Client: The target is Cu-Zn superoxide dismutase from Alphaproteobacteria.

Target sequence: MKRLLLGATILAGMLMPQAHAAQGDTAEATLEGEGITGTVTMTETPSGIVHVVVDAKGVPAGVHGIHVHETGKCDAAGGFESAGGHLAGGLQHGLHVENAPHPGDLPNVHVQEDGVLQAEFFTRGFTLGTEGDQRLKDDDGSAIVLHAGPDDYQSQPSGDSGDRIACGVINE

Starting minibinder: RDDVTVTREEDGDDITVTFQYPDRDDVVLTYNKDEHTLTYERTDPSDYLVGVNRDRDGNIMTIVDEDGEVYTVDRDEITR

Co-folded model of the target and the binder:
């Protein structure tokens, strides 16, 4: 004998907590330069996309290249050369070049006259966890570097983007 | 690239920008004006690279697609 149970318990407790992205790896950096301050936060989704959020102030108006560099060291006295080159993965620089882009390449950012930089990126170029070919948290670490001018997406090795004007070491 | 169609839709607090390519999957960005959140989706796994710049009020100002093309977003218009 089958009984139809209308004991549909009120699932008032079916309010699911926000469970999205609960296990994603994260990273952050404090972006600093002359007159420039900001933060960079990164979150890796379960699908392997890294969401990068940049929020900075005091940035000169215009278009600026921004890249992940291969060494987690930011020395302003040396013009941030301590961060090394781009995170390159054995590839060429730029969106318009074959055998490219660098894992650390990101699109240009655009800053208005108020000096506020708010930008976001979605990339598969690198990972924050222990898997993948281009891990930001490897032995040498990594840094995010903001450049004085635009990345032309093809000049080697850095898109002719000019001086490094801000840098942040990427941490856990 | 002249063959990309870019469309913008607004539904309540969500603004959706769709990049339609003849030879690859669409890219869809959804920006929620109230929460200032951005979500990103592509229907086929491939290399992703997309950039979004906001003005100081948090509104999307420009989008840079995976080919480096810059699209300006101004209320009802998207232009190259």
């Amino acid at each position: 004998m089958k009984r139809l149970l209308l004991g549909a318990t009120i699932l008032a407790g079916m309010l699911m907590p926000q469970a999205h992205a609960a296990q994603g790896d994260t990273a952050e950096a404090t972006l600093e330069g002359e007159g420039i301050t900001g933060t960079v936060t990164m979150t890796e989704t379960p699908s392997g996309i890294v969401h990068v959020v940049v929020d900075a102030k005091g940035v000169p108006a215009g278009v600026h290249g921004i890249h992940v560099h291969e060494t987690g060291k930011c020395d302003a006295a040396g013009g941030f050369e301590s961060a090394g080159g781009h995170l390159a993965g054995g590839l060429q620089h730029g969106l318009h070049v074959e055998n490219a882009p660098h894992p650390g390449d990101l699109p240009n950012v655009h800053v208005q006259e108020d000096g506020v930089l708010q930008a976001e990126f979605f990339t598969r170029g690198f990972t924050l966890g222990t898997e993948g070919d281009q891990r930001l948290k490897d032995d040498d670490g990594s840094a995010i570097v903001l450049h004085a001018g635009p990345d032309d997406y093809q000049s080697q090795p850095s898109g002719d983007s000019g001086d490094r004007i801000a840098c942040g070491v990427i941490n856990e | 690239r002249d063959d990309v169609t870019v469309t913008r839709e607004e539904d309540g607090d969500d603004i959706t920008v769709t990049f339609q390519y003849p030879d690859r999957d669409d890219v869809v960005l959804t920006y929620n004006k109230d929460e200032h959140t951005l979500t990103y989706e592509r229907t086929d796994p491939s290399d992703y690279l997309v950039g979004v710049n906001r003005d100081r009020d948090g509104n999307i100002m420009t989008i840079v697609d995976e080919d480096g093309e810059v699209y300006t977003v101004d209320r009802d218009e998207i232009t190259r």

Consultant: Every structure and outcome here is predicted, and none rests on a binding measurement.

Client: What do the binder mutations Y40→F, Y48→L and D67→H do?

Consultant: Predicted binding is about the same, so the parent, our best design so far, stays unchanged. In a binder loop, Y48 only grazes the target, whereas L48 rests against target I49, F122 and R124 and forms a backbone hydrogen bond with R124. However, F40 keeps only target F122 and loses I49. H67 preserves the backbone bond to target H96. The gains and losses may cancel.

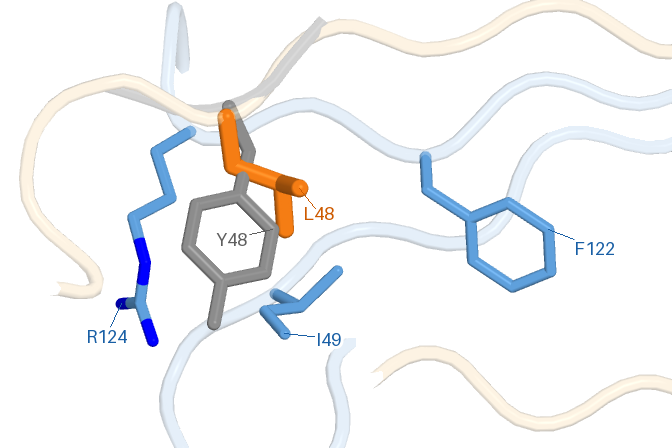
Y48→L near target I49, F122 and R124, with the old side chain gray, the new one orange and target residues blue. In every panel, a dashed line is a polar contact in that particular model; only those that persist from model to model count as bonds in the text.

Client: What about N53→Q with M61→Q?

Consultant: This is a poorer predicted binder. In the parent's strand 5, N53 lies against target V109 and hydrogen-bonds to H110, while binder M61 in strand 6 touches target H110 and Q112. The variant cannot be placed reliably. Glutamine's extra carbon may misalign the amide at 53, but either mutation could be responsible.

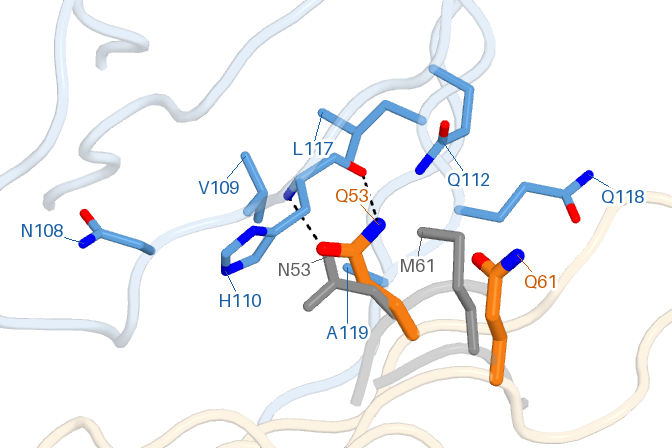
N53→Q and M61→Q near target V109, H110 and Q112.

Client: How do V52→S and V64→S fare?

Consultant: The design is predicted to bind far more weakly, with no dependable binding position. The parent's V52 pairs its backbone with target E120, and its V64 meets target P107. Serine can make the same backbone bonds, but it favors strands less and offers little nonpolar surface, so both pairing and packing may suffer.

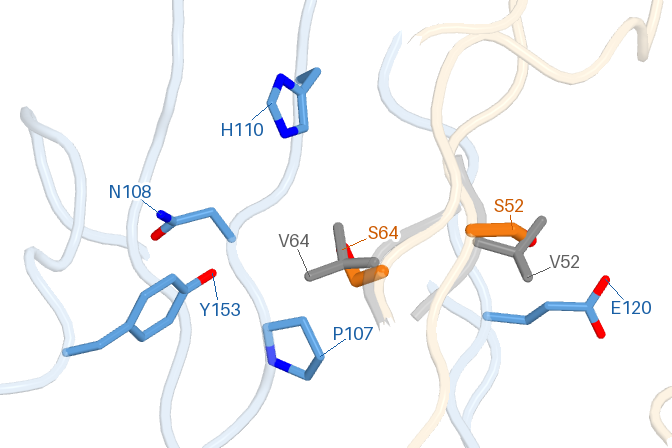
V52→S and V64→S near target P107, H110 and E120.

Client: And G51→H with D67→L?

Consultant: Predicted binding is weaker. Binder G51 sits in strand 5, just brushing target P107, E120 and F121, so a histidine ring may crowd that spot. Binder D67 bonds to target H96 through its backbone, which leucine could also do. The variant's placement is too uncertain to confirm either idea.

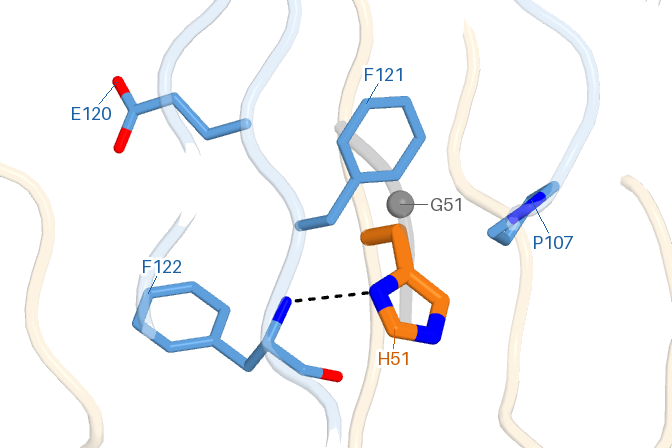
G51→H beside target P107, E120, F121 and F122.

Client: The next step combines V50→F, N53→Q and D67→P.

Consultant: It gives a much poorer predicted binder, without a settled position on the target. In the parent, these residues hydrogen-bond to target F122, H110 and H96, respectively. Phenylalanine adds bulk to a paired strand, and proline restricts the loop backbone. N53→Q has now appeared in two losing steps, though never alone.

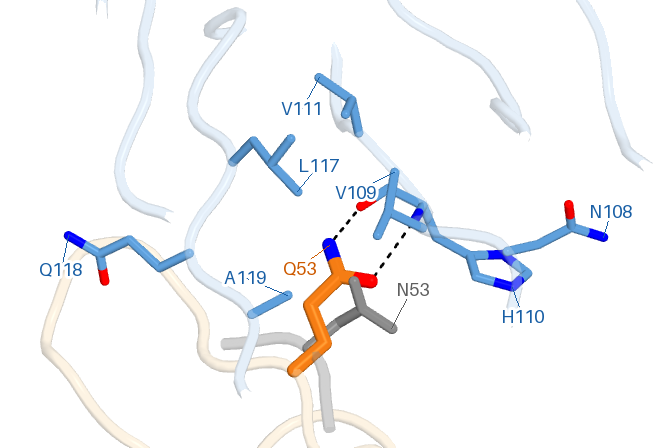
N53→Q near target V109, H110 and Q118.

Client: What happens with L38→K, T62→H and D67→L?

Consultant: The variant is predicted to bind more weakly, and its contacts are uncertain. The parent's L38, in strand 4, lies against target E120 and F122, and its T62 hydrogen-bonds to target H110. Lysine might complement the glutamate, but it probably suits the aromatic ring less well than leucine does. Histidine may also be too large to replace threonine.

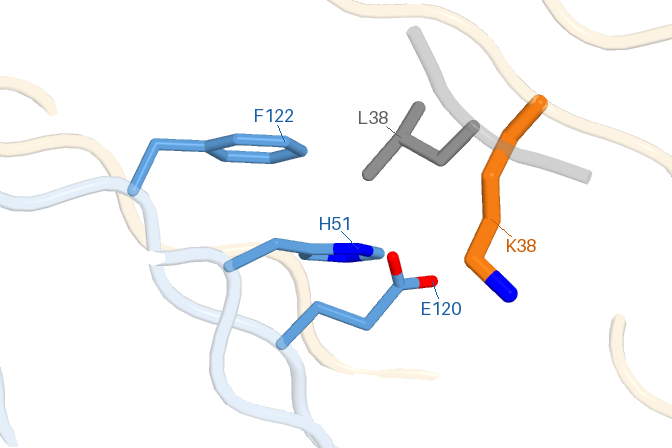
L38→K near target H51, E120 and F122.

Client: How about R54→G, R56→A and D67→M?

Consultant: Predicted binding is far weaker. Binder R54 forms a salt bridge with target E120 and pairs its backbone with target Q118, while binder R56 bridges to target D114. No reliable complex emerges, but neither glycine nor alanine can supply those charges, and glycine may loosen the strand as well.

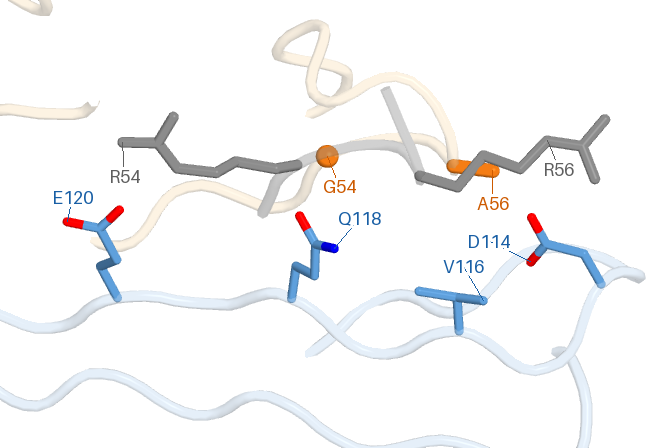
R56→A and R54→G overlaid on the parent's pose, near target D114, V116, Q118 and E120.

Client: What comes of V50→Y, R54→N and D65→K?

Consultant: A much poorer predicted binder, with no clear docking arrangement. Asparagine cannot replace the salt bridge from binder R54 to target E120. Tyrosine at 50 may crowd the backbone pairing with target F122, as phenylalanine might. Binder D65 only skims target L95, and the effect of reversing its charge cannot be separated out.

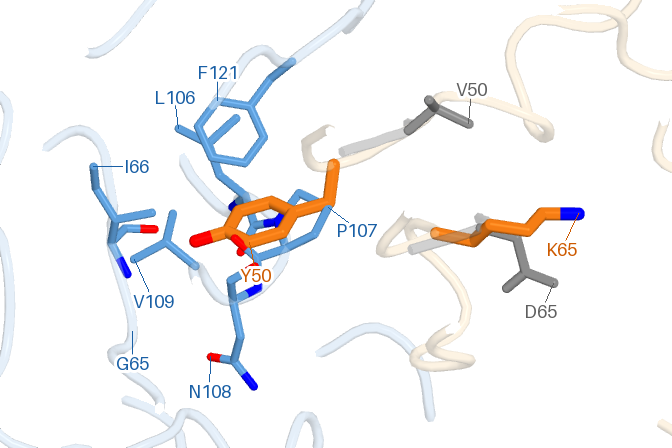
V50→Y and D65→K overlaid on the parent's pose, near target L106, P107 and F121.

Client: And D47→N with T72→E?

Consultant: This is a better predicted binder, and both mutations pass into the new parent. Binder loop residue 47 only brushes target R124 before and after, and residue 72 in strand 7 has no steady target contact in either form. The contacts do not explain the gain.

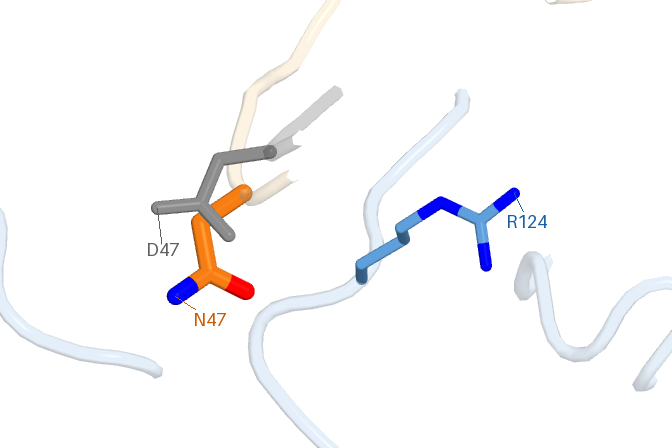
D47→N beside target R124.

Client: What do R54→K, R56→L and E66→I do?

Consultant: They weaken predicted binding. Binder K54 keeps both the backbone bond to target Q118 and the salt bridge to E120. Binder L56 still touches target D114 and V116 but cannot form a salt bridge, a plausible cause of the decline. Other contacts change too: binder 66 loses its faint touch on target L95, binder L49 leaves target T123, and binder Y48 gains packing against target F122.

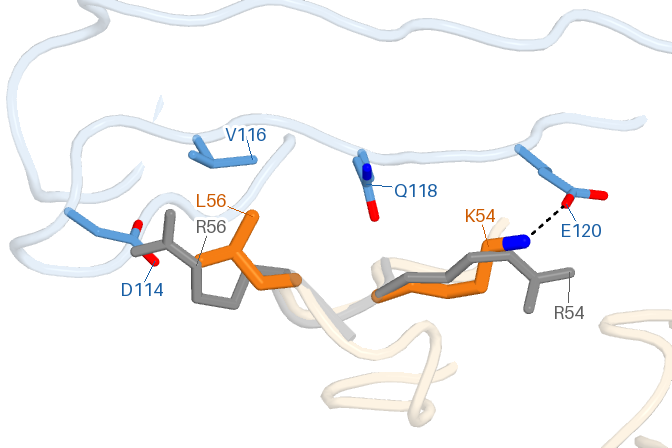
R56→L and R54→K near target D114, V116, Q118 and E120.

Client: How does Y48→R with R54→P turn out?

Consultant: It is predicted to bind much more weakly and cannot be positioned with confidence. Proline at 54 removes the charge that pairs with target E120 and lacks a backbone amide hydrogen, which may disrupt pairing with target Q118. Binder Y48 makes only glancing contacts, but an arginine there could repel target R124.

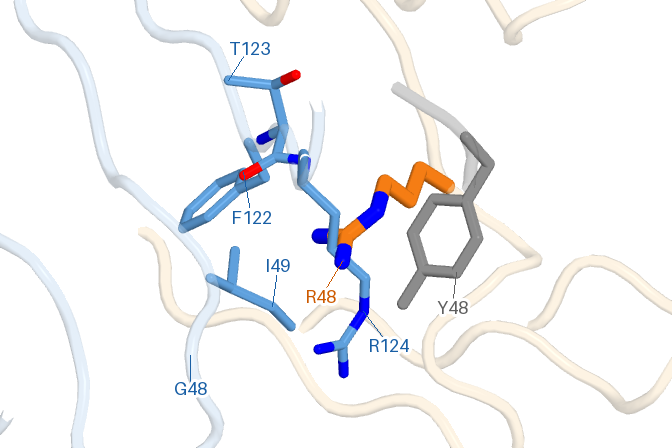
Y48→R overlaid on the parent's pose, near target I49, F122, T123 and R124.

Client: What about L29→V, Y48→F and R54→H?

Consultant: The result is a far poorer predicted binder whose placement is unresolved. Binder L29 in strand 3 touches target F122, which the shorter valine may not reach. Y48→F removes a hydroxyl from a marginal contact. Histidine at 54 is shorter than arginine and mostly neutral, so it probably serves target E120 poorly.

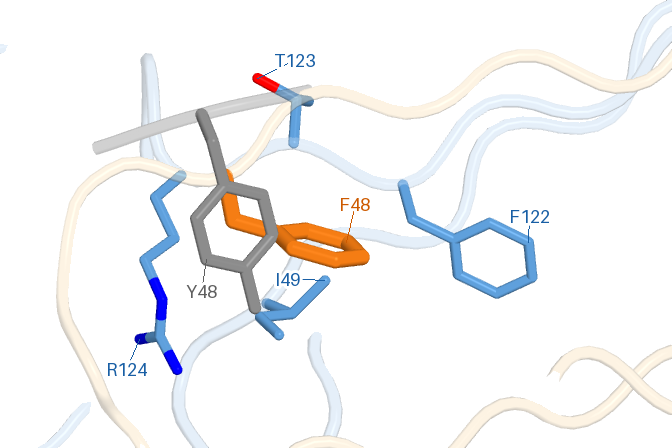
Y48→F near target I49, F122, T123 and R124.

Client: The next step is P22→D, E66→P and R75→N.

Consultant: This design is predicted to bind more tightly and becomes the parent. All three mutations lie in loops: 22 and 75 have no steady target contact, and 66 grazes target L95 both before and after. The binder shifts, however. Its D44 gains a hydrogen bond to target R124, its N47 bonds to target T123 and R124, and its L49 leaves target L106. The benefit may be indirect, perhaps through loop shape.

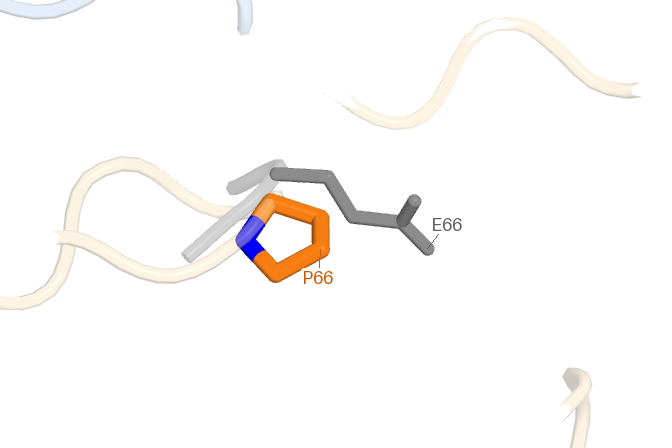
E66→P, with no target residue close enough to be drawn.

Client: And H36→R, D55→L and E77→S?

Consultant: They make a better predicted binder, and all three are carried forward. In strand 4, H36 has no steady contact, whereas R36 forms a salt bridge with target E120. Binder L55 rests against target Q112, which D55 hardly reaches, and position 77 still makes no lasting contact. The binder shifts again, so its Y31 hydrogen-bonds to target E120 and touches F122. In exchange, binder L38, Y40 and D44 lose contacts with target E120, F122 and R124, respectively. Fuller engagement of E120 may explain the gain, though no mutation is isolated.

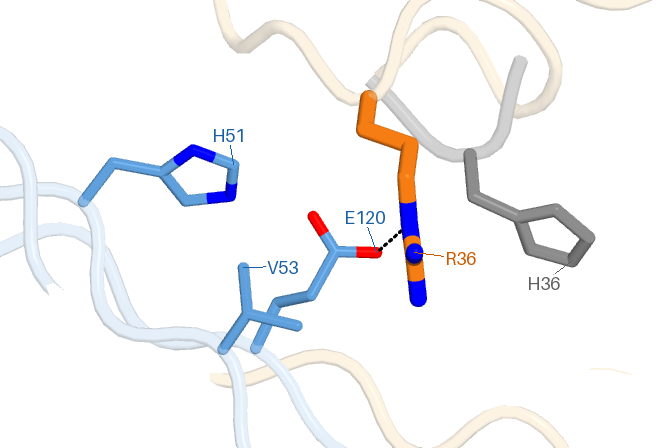
H36→R near target H51, V53 and E120, with the old binder overlaid on the new pose.

Client: What happens with N53→M and R56→M?

Consultant: Predicted binding becomes far weaker, and the modelled complex is unreliable. The parent's N53 hydrogen-bonds to the backbone of target H110, and its R56 forms a salt bridge with target D114. Methionine offers neither an amide nor a charge, suggesting that nonpolar bulk cannot stand in for at least one of these interactions.

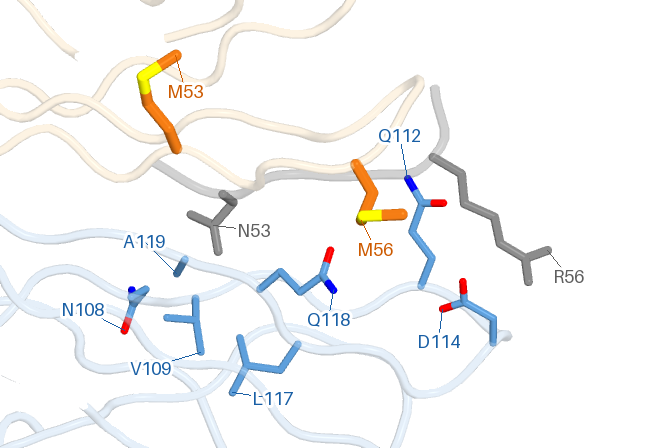
N53→M and R56→M near target V109, Q112 and D114.

Client: How do L38→F and L55→R fare?

Consultant: The variant is a much poorer predicted binder. Yet binder 38 still touches target F122, and binder 55 still touches target Q112, so the contacts leave the loss unexplained. The larger ring might fit less well, or a new arginine between binder R54 and R56 might concentrate too much charge.

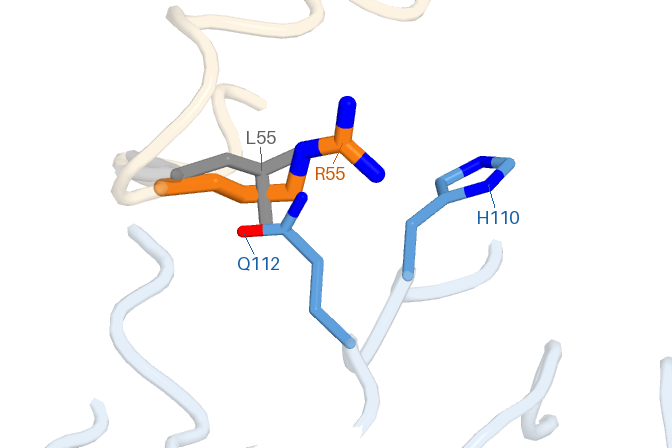
L55→R near target H110 and Q112.

Client: Which design is best overall?

Consultant: The one carrying P22→D, H36→R, D47→N, D55→L, E66→P, T72→E, R75→N and E77→S. It is predicted to bind far more tightly than the start, with a confidently modelled interface.

Its sequence: RDDVTVTREEDGDDITVTFQYDDRDDVVLTYNKDERTLTYERTDPSNYLVGVNRLRDGNIMTIVDPDGEVYEVDNDSITR

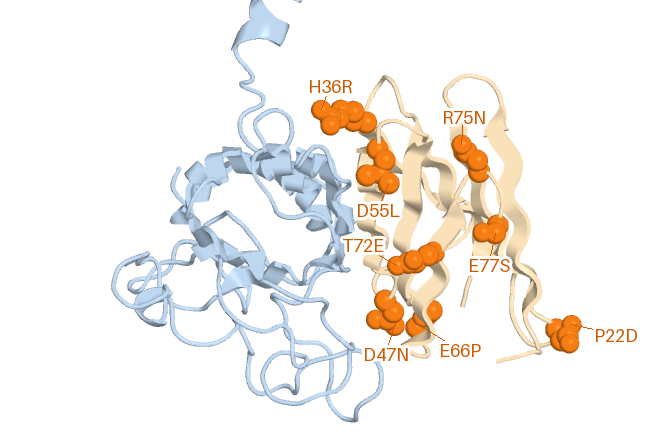
The whole final complex, with the target pale blue, the binder pale orange and side chains that differ from the start as orange spheres.

Client: So what does this target want from a binder?

Consultant: The predictions favor a binder strand whose V50, V52 and R54 pair backbones with target F122, E120 and Q118. Around it, they favor positive side chains at binder 36 and 54 for target E120, and at 56 for target D114. A short amide at binder 53 suits the backbone of target H110, and binder E72 also hydrogen-bonds to that histidine in the final model. Nonpolar packing comes from binder Y31 and L38 on target F122, Y40 on target I49, L49 on target P107, L55 on target Q112, and V64 and V70 on target L95.

The predictions disfavor bulky rings at binder 50 and 51, glycine or proline at 54, serines at 52 and 64, loss of the salt bridges, and replacement of N53 or L38. Since every step combines mutations, these preferences for individual positions remain inferences.